# Mutations in a nanobody modelled against a Herbaspirillum response regulatory domain-containing protein

Target sequence: MVQSQQLPRILIIDADLDAIETARFALWRSHLSCRIEWFDDAELANASLLTQALCQLRDQPTLILLDPRNFRGTEGYELLRTLCVYPQLAQIPLVLFTASPISSDFAAEQDNRIWYAAKPARPADYMELVTRCVQQRLKQPEMH

Starting nanobody, numbered sequentially along the chain: EVQLVESGGGLVQAGGSLRLSCVASGIIPLFIAAAWYRQPPGNERDWVATIIGSNTDYADSVKGRFTVSRDNAKNTLYLQMNSLEPEDTATYYCWDDIIDIWGQGTLVTVSS

Predicted starting complex, target first:
Amino acid sequence: MVQSQQLPRILIIDADLDAIETARFALWRSHLSCRIEWFDDAELANASLLTQALCQLRDQPTLILLDPRNFRGTEGYELLRTLCVYPQLAQIPLVLFTASPISSDFAAEQDNRIWYAAKPARPADYMELVTRCVQQRLKQPEMH
Amino acid sequence: EVQLVESGGGLVQAGGSLRLSCVASGIIPLFIAAAWYRQPPGNERDWVATIIGSNTDYADSVKGRFTVSRDNAKNTLYLQMNSLEPEDTATYYCWDDIIDIWGQGTLVTVSS
Repeated sequence: MVQSQQLPRILIIDADLDAIETARFALWRSHLSCRIEWFDDAELANASLLTQALCQLRDQPTLILLDPRNFRGTEGYELLRTLCVYPQLAQIPLVLFTASPISSDFAAEQDNRIWYAAKPARPADYMELVTRCVQQRLKQPEMH
Repeated sequence: EVQLVESGGGLVQAGGSLRLSCVASGIIPLFIAAAWYRQPPGNERDWVATIIGSNTDYADSVKGRFTVSRDNAKNTLYLQMNSLEPEDTATYYCWDDIIDIWGQGTLVTVSS
């Protein structure tokens, strides 16, 4: 039987390898039907996403989890700019980890695309946050 | 290295207006979540205004007089200050919440 290999892509971009592993473990144990991919290099992530979108090599990620901090120089912020400015990438849903809690209700401040979150200090809380964000996105009925 | 640079401060008489600008050097986020703060002489830094996405919020003391805005094409954050009062005298700072950096500040002095 020929089936689409287009399971939802969840892309984790974070300079902190421990954070990446914690997020990957949370998603693995949740048994969610998704592909989990990651970068610990923002420049490589930027180039890969642009090339894939411009050359139509793959479907876009269903969700990106991005912490733009702690990459070398400005590379994390350059990636964030790319994700906000390039039309081919600007529609990808994004969880954006910020320096501090935003004063507005987390869900109420979404403009349908970007979720702002403070990254929890405790790994267990981070695992719960990641799982909720991905579960919420994967409840979209469109499968392709 | 990313830096935020405020401009537009100066001396103004009470009742006057000023517009502050905050421009980032280098390649930076588009002020997606950002704020203005001020530090009156001899006092602690106080929150003034916040912009998150398309939403804005203001401290009660400036509501109706101050407006925060963003120009995506120029990658600039603005604070329009109208009906200035001597109590608005302070060093004004912009802050980008995503990258957690502050500008150097611009002094606003409102004379009676």

All structures and outcomes here come from prediction, and none has been measured in the laboratory.

## Ile27Thr, Asp97Tyr and Ile99Met

With Ile27Thr in CDR1 and Asp97Tyr and Ile99Met in CDR3, the modelled interface deteriorates. Neither this mutant nor the starting nanobody can be placed reliably on the target, so contacts offer no explanation. The starting sequence remains the running best.

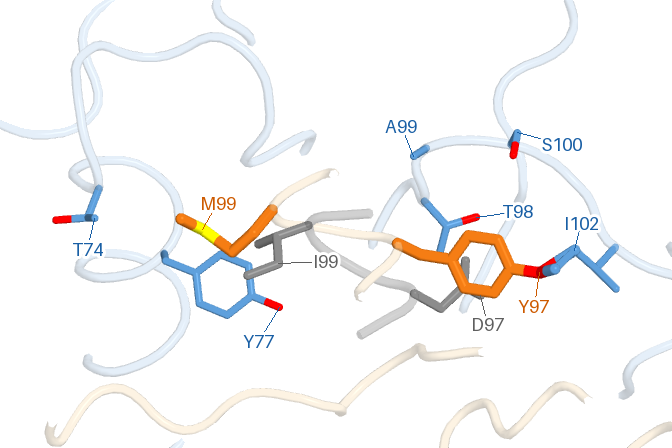
Asp97Tyr and Ile99Met near target Tyr77, Thr98, Ala99 and Ser100, with old side chains in gray, new ones in orange and target residues in blue. The close-ups each come from a single predicted structure, whose polar contacts are dashed; only those that persist from model to model count as bonds in the text.

## Trp95Tyr and Ile99Phe

Combining Trp95Tyr and Ile99Phe in CDR3 raises predicted affinity sharply. A defined binding mode emerges, in which Phe99 rests against target Pro68, Gly76, Tyr77 and Leu80, while Tyr95 grazes target Ala99 and Ser100. A phenyl ring suits that largely nonpolar patch and may anchor the loop, although the two mutations' contributions cannot be separated. Both enter the running best.

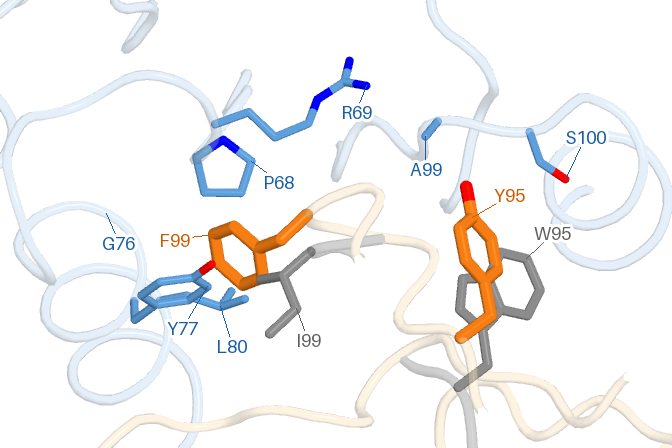
Ile99Phe and Trp95Tyr with target Pro68, Tyr77, Leu80, Ala99 and Ser100.

## Ile32Leu, Asp57Lys and Asp97Leu

The calculation favors Ile32Leu, Asp57Lys and Asp97Leu, one in each CDR. Leu32 retains contact with target Leu80 and Tyr116 but leaves Cys84. Lys57 lies against target Phe106, which the aspartate only brushed. Leu97 gives up the aspartate's side-chain hydrogen bonds to target Ser100 and Ser103, but its backbone now pairs with Ser100 as well as Ala99.

Nearby, nanobody Ile98 forms a backbone hydrogen bond with target Ala99, Tyr95 hydrogen-bonds to target Ser100, and Thr50 meets target Phe106. Better backbone pairing and the removal of negative charge may both help. All three mutations are kept.

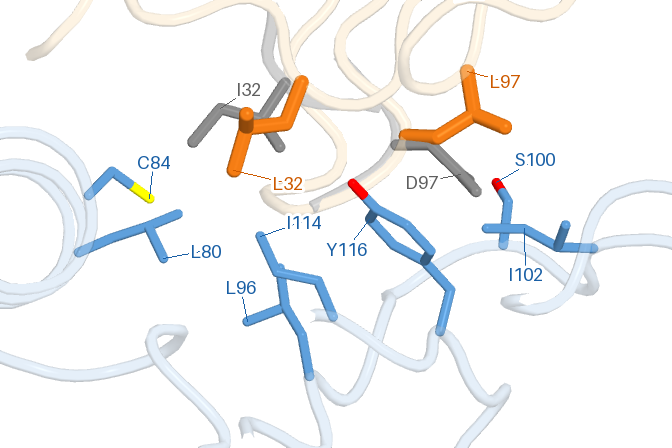
Asp97Leu and Ile32Leu with target Leu80, Cys84, Ser100, Ile102 and Tyr116.

## Ala34Val

Predicted affinity rises with Ala34Val in CDR1. Neither residue makes lasting contact with the target, so any benefit is presumably indirect, perhaps through better packing inside the nanobody. Val34 joins the running best.

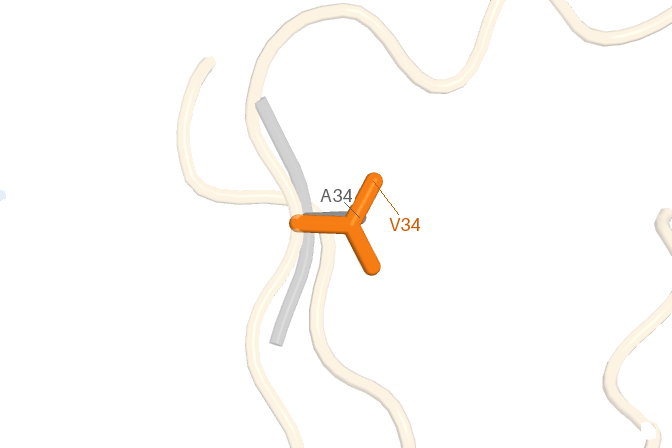
Ala34Val, with no target residue near enough to be drawn.

## Pro29Leu and Ile52Val

When Pro29Leu in CDR1 accompanies Ile52Val in CDR2, the modelled interface improves. Leu29 reaches target Tyr77, whereas the proline had no persistent partner. Val52 keeps the isoleucine's contacts with target Ile102, Phe106 and Tyr116 and adds Gln110. Nanobody Ile101 also meets target Tyr77 and Asn55 meets target Glu109, although Leu30 leaves target Leu80. Fuller nonpolar coverage of the tyrosine or a closer fit of CDR2 could account for the gain. Both mutations are carried forward.

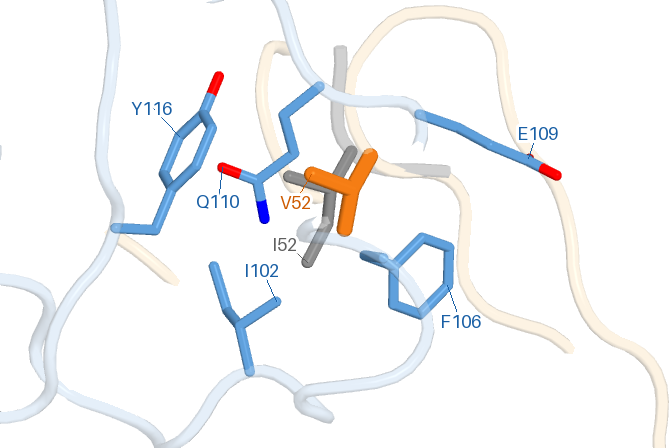
Ile52Val with target Ile102, Phe106, Gln110 and Tyr116.

## Ile28Pro, Val52Ile and Tyr95Trp

Ile28Pro, Val52Ile and Tyr95Trp together lower predicted affinity steeply. Pro28 loses the isoleucine's contact with target Arg81, and its CDR1 neighbours Leu29 and Leu30 part from target Tyr77, Arg81 and Cys84, suggesting that proline distorts the loop. Ile52 no longer reaches target Gln110. Trp95 touches target Ser100 but lacks the tyrosine's hydrogen bond. The running best is unchanged.

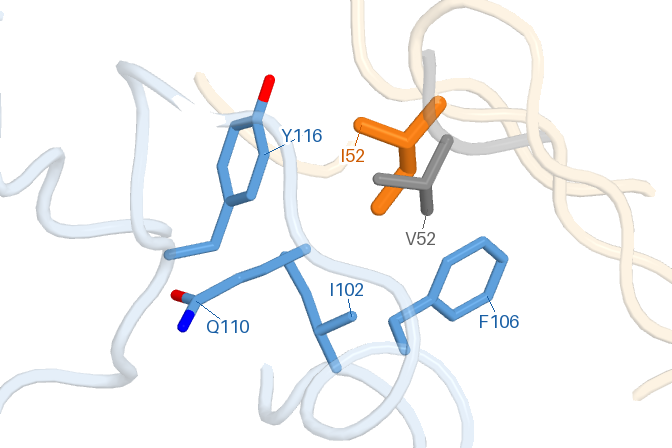
Val52Ile with target Ile102, Phe106, Gln110 and Tyr116.

## Leu32Pro, Ala33Ser and Tyr95Phe

The mutant carrying Leu32Pro, Ala33Ser and Tyr95Phe is strongly disfavored by the calculation. Pro32 abandons target Leu80, while Ser33, like the alanine, only skims target Ile102 and Tyr116. Phe95 has no hydroxyl with which to bond to target Ser100. Nanobody Phe31 comes against target Leu80 and Cys84 as Ile28 leaves target Arg81, which suggests a rearranged CDR1. Either this shift or the missing hydrogen bond could be costly, and the mutations are discarded.

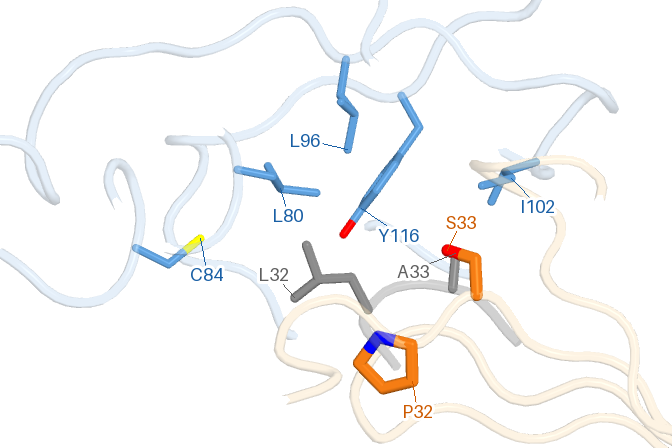
Leu32Pro and Ala33Ser with target Leu80, Ile102 and Tyr116.

## Ile28Asp, Val52Thr and Ile98Thr

The modelled interface deteriorates markedly with Ile28Asp, Val52Thr and Ile98Thr, each of which replaces a nonpolar side chain with a polar one. Asp28 trades contact with target Arg81 for a backbone hydrogen bond to target Tyr77. Thr52 loses target Ile102 and Gln110, and nanobody Thr98 keeps its backbone pairing but loses target Thr98. Nanobody Val2 and Leu29 also leave target Tyr77. Reduced hydrophobic burial is a likely common cause, and none of the mutations is retained.

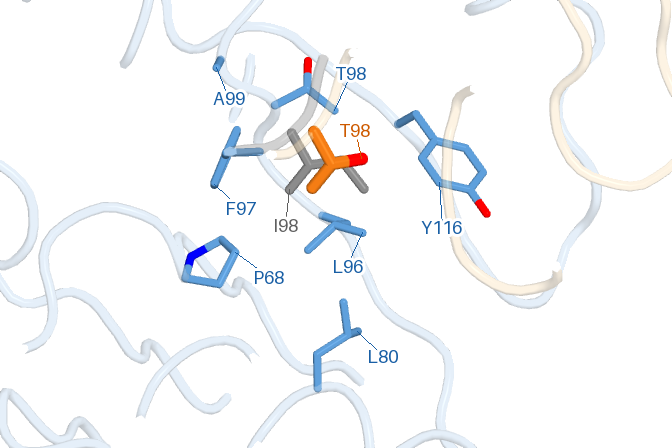
Ile98Thr with target Leu96, Thr98 and Ala99.

## Leu32Phe

On its own, Leu32Phe causes a large fall in predicted affinity. The ring contacts target Ile114 and Tyr116 in place of Leu80, and nanobody Ile28 loses target Arg81. Since isoleucine and leucine both reach target Leu80 from this position, phenylalanine is probably too bulky to sit the same way and displaces CDR1. Leu32 stays.

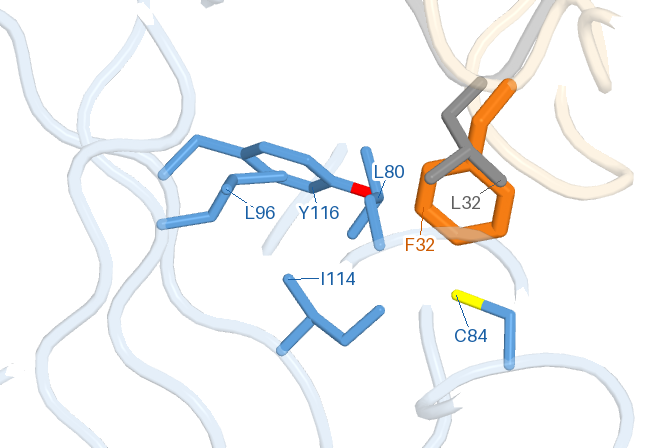
Leu32Phe with target Leu80, Ile114 and Tyr116.

## Asn55Arg

Asn55Arg in CDR2 leaves predicted affinity essentially unchanged. Arginine preserves the contacts with target Phe106 and Glu109 and adds a salt bridge to the latter. The attraction may be offset by the cost of desolvating the charges and restraining a long side chain. The running best keeps Asn55.

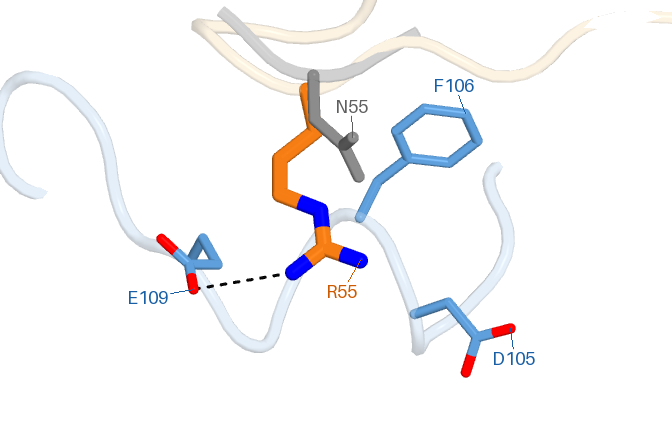
Asn55Arg with target Asp105, Phe106 and Glu109.

## Ile28Leu, Leu97Ile and Phe99Pro

The calculation strongly disfavors Ile28Leu, Leu97Ile and Phe99Pro in combination. Leu28 still contacts target Arg81, but Ile97 loses the backbone hydrogen bonds to target Ala99 and Ser100. Pro99 retains only target Tyr77, giving up Pro68, Arg69 and Leu80, and nanobody Tyr95 loses its hydrogen bond. A β-branched residue and a proline so close together may reshape CDR3, just as its aromatic anchor is removed. The mutant is set aside.

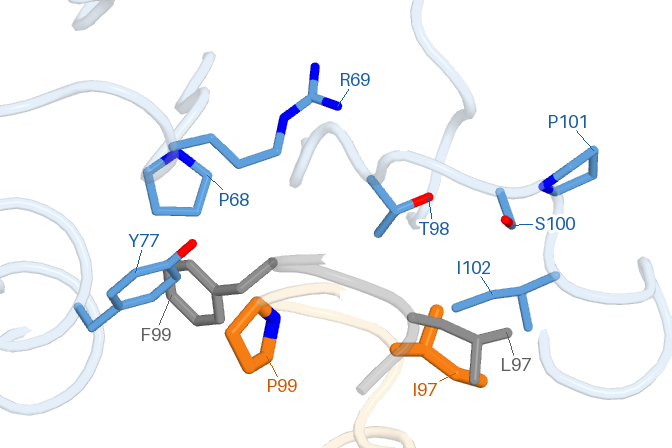
Leu97Ile and Phe99Pro with target Pro68, Arg69, Tyr77 and Ser100.

## Val52Ile, Lys57Asp and Leu97Gly

Predicted affinity drops substantially with Val52Ile, Lys57Asp and Leu97Gly. Ile52 again misses target Gln110. In the running best, Lys57 lies along target Phe106 and forms a salt bridge with target Asp105; aspartate does neither and may be repelled. Gly97 keeps the backbone bond to target Ala99 but loses Ser100, as does nanobody Tyr95, perhaps because glycine loosens the loop. None is carried forward.

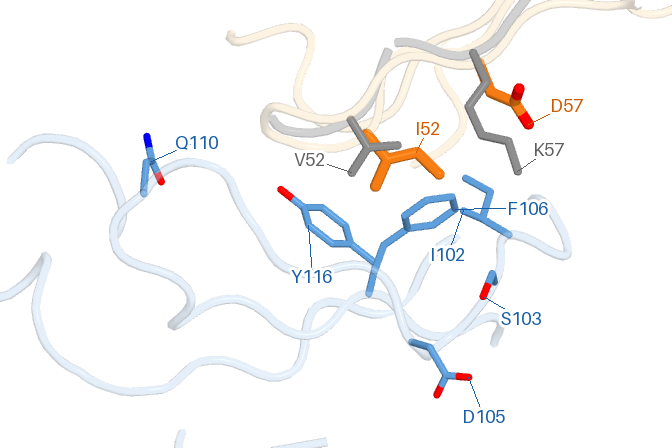
Val52Ile and Lys57Asp with target Asp105, Phe106, Gln110 and Tyr116.

## Leu30Phe and Thr50Arg

Pairing Leu30Phe in CDR1 with Thr50Arg in CDR2 makes the modelled interface deteriorate. Phe30 adds target Val85 to the existing contacts with Arg81 and Cys84, and Arg50 still meets target Phe106, though nanobody Asn55 no longer does. Arginine may crowd this region, but the contacts do not clearly explain the decline. The running best stands.

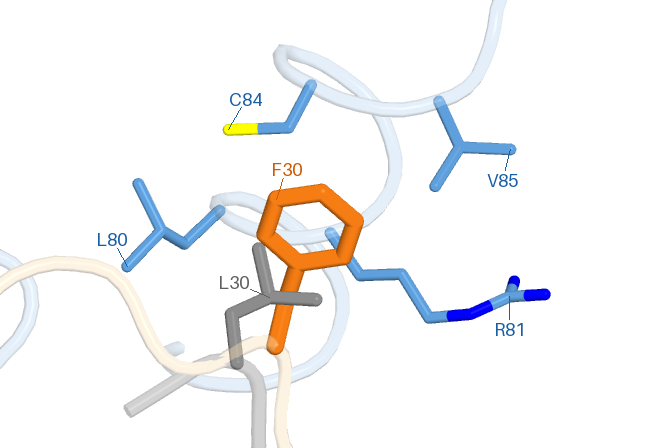
Leu30Phe with target Arg81, Cys84 and Val85.

## Leu32Phe and Ile98Arg

With Leu32Phe and Ile98Arg, predicted affinity falls sharply. No reliable binding mode remains. Phe32 is already strongly disfavored alone, so the arginine's share is uncertain, but a charge would plausibly fit poorly where nanobody Ile98 lies against target Leu96 and Thr98. Both mutations are dropped.

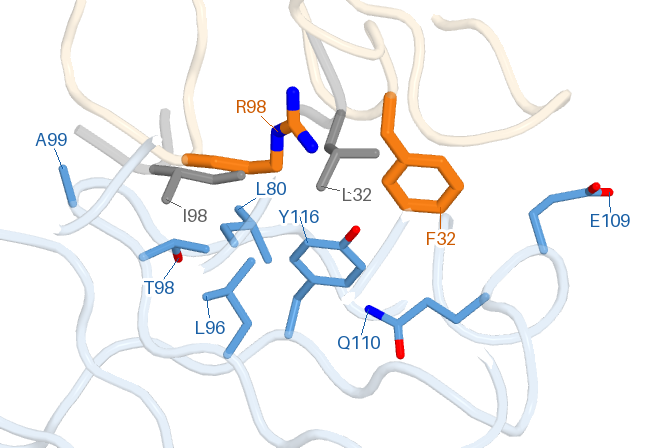
Ile98Arg and Leu32Phe with target Leu80, Leu96, Thr98 and Tyr116.

## Asn55Tyr, Lys57Met and Leu97Gln

Asn55Tyr, Lys57Met and Leu97Gln are jointly disfavored by the calculation. Tyr55 keeps target Glu109 but loses Phe106. Uncharged Met57 forfeits the salt bridge to target Asp105 and the contact with Phe106. Gln97 maintains the backbone pairing while its side chain shifts from target Ser100 to Ile102. The preserved pairing may explain why the decline is milder than in the Ile97 and Gly97 mutants. The running best is retained.

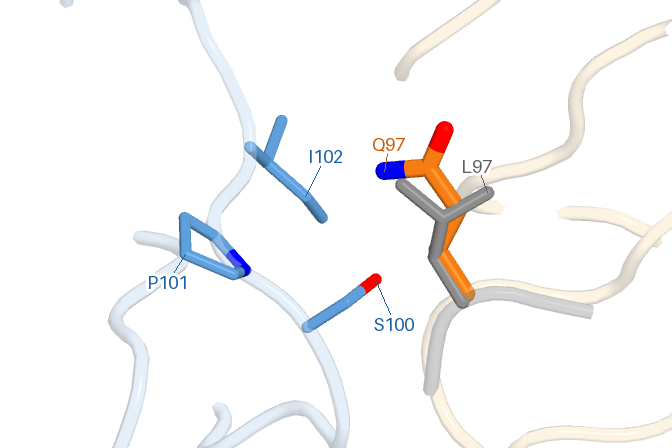
Leu97Gln with target Ser100, Pro101 and Ile102.

## What the target wants from a binder

The best design overall carries Pro29Leu, Ile32Leu, Ala34Val, Ile52Val, Asp57Lys, Trp95Tyr, Asp97Leu and Ile99Phe. Its interface is confidently modelled, and its predicted affinity is far above that of the starting nanobody.

Final sequence: EVQLVESGGGLVQAGGSLRLSCVASGIILLFLAVAWYRQPPGNERDWVATIVGSNTKYADSVKGRFTVSRDNAKNTLYLQMNSLEPEDTATYYCYDLIFDIWGQGTLVTVSS

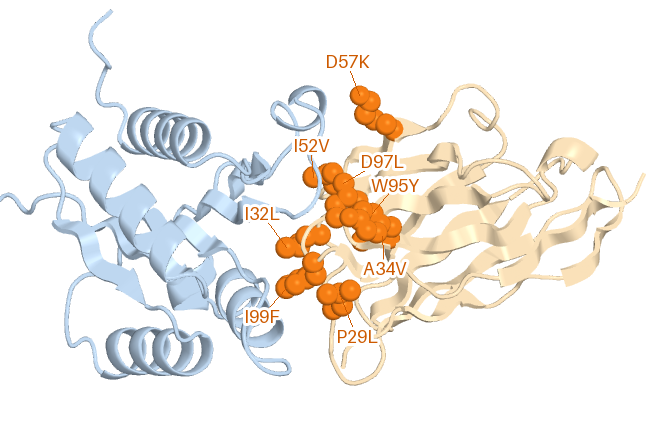
The whole final complex, with the target in pale blue, the nanobody in pale orange and side chains that differ from the start as orange spheres.

The predictions favor a largely hydrophobic interface with a few well-placed polar bonds, although most preferences are inferred from combined mutations. In CDR3, they favor Phe99 against target Pro68, Tyr77 and Leu80, backbone pairing of Leu97 and Ile98 with the target's Ala99–Ser100 loop, and the Tyr95 hydroxyl directed at target Ser100.

In CDR1, aliphatic residues at positions 27 to 30 cover target Tyr77, Arg81 and Cys84. Position 32 suits a leucine-sized side chain against target Leu80, and valine is favored over alanine at 34, away from the interface. In CDR2, the calculation prefers compact, nonpolar Val52 among target Ile102, Phe106 and Tyr116, and positively charged Lys57 beside target Asp105. An added salt bridge from position 55 brings no predicted gain.

The clearest thing to avoid is phenylalanine at nanobody position 32. The predictions also disfavor combinations that put proline at 28, 32 or 99, place polar residues at 28, 52 or 98, remove the charge at 57 or the hydroxyl at 95, or disturb the backbone pairing of CDR3.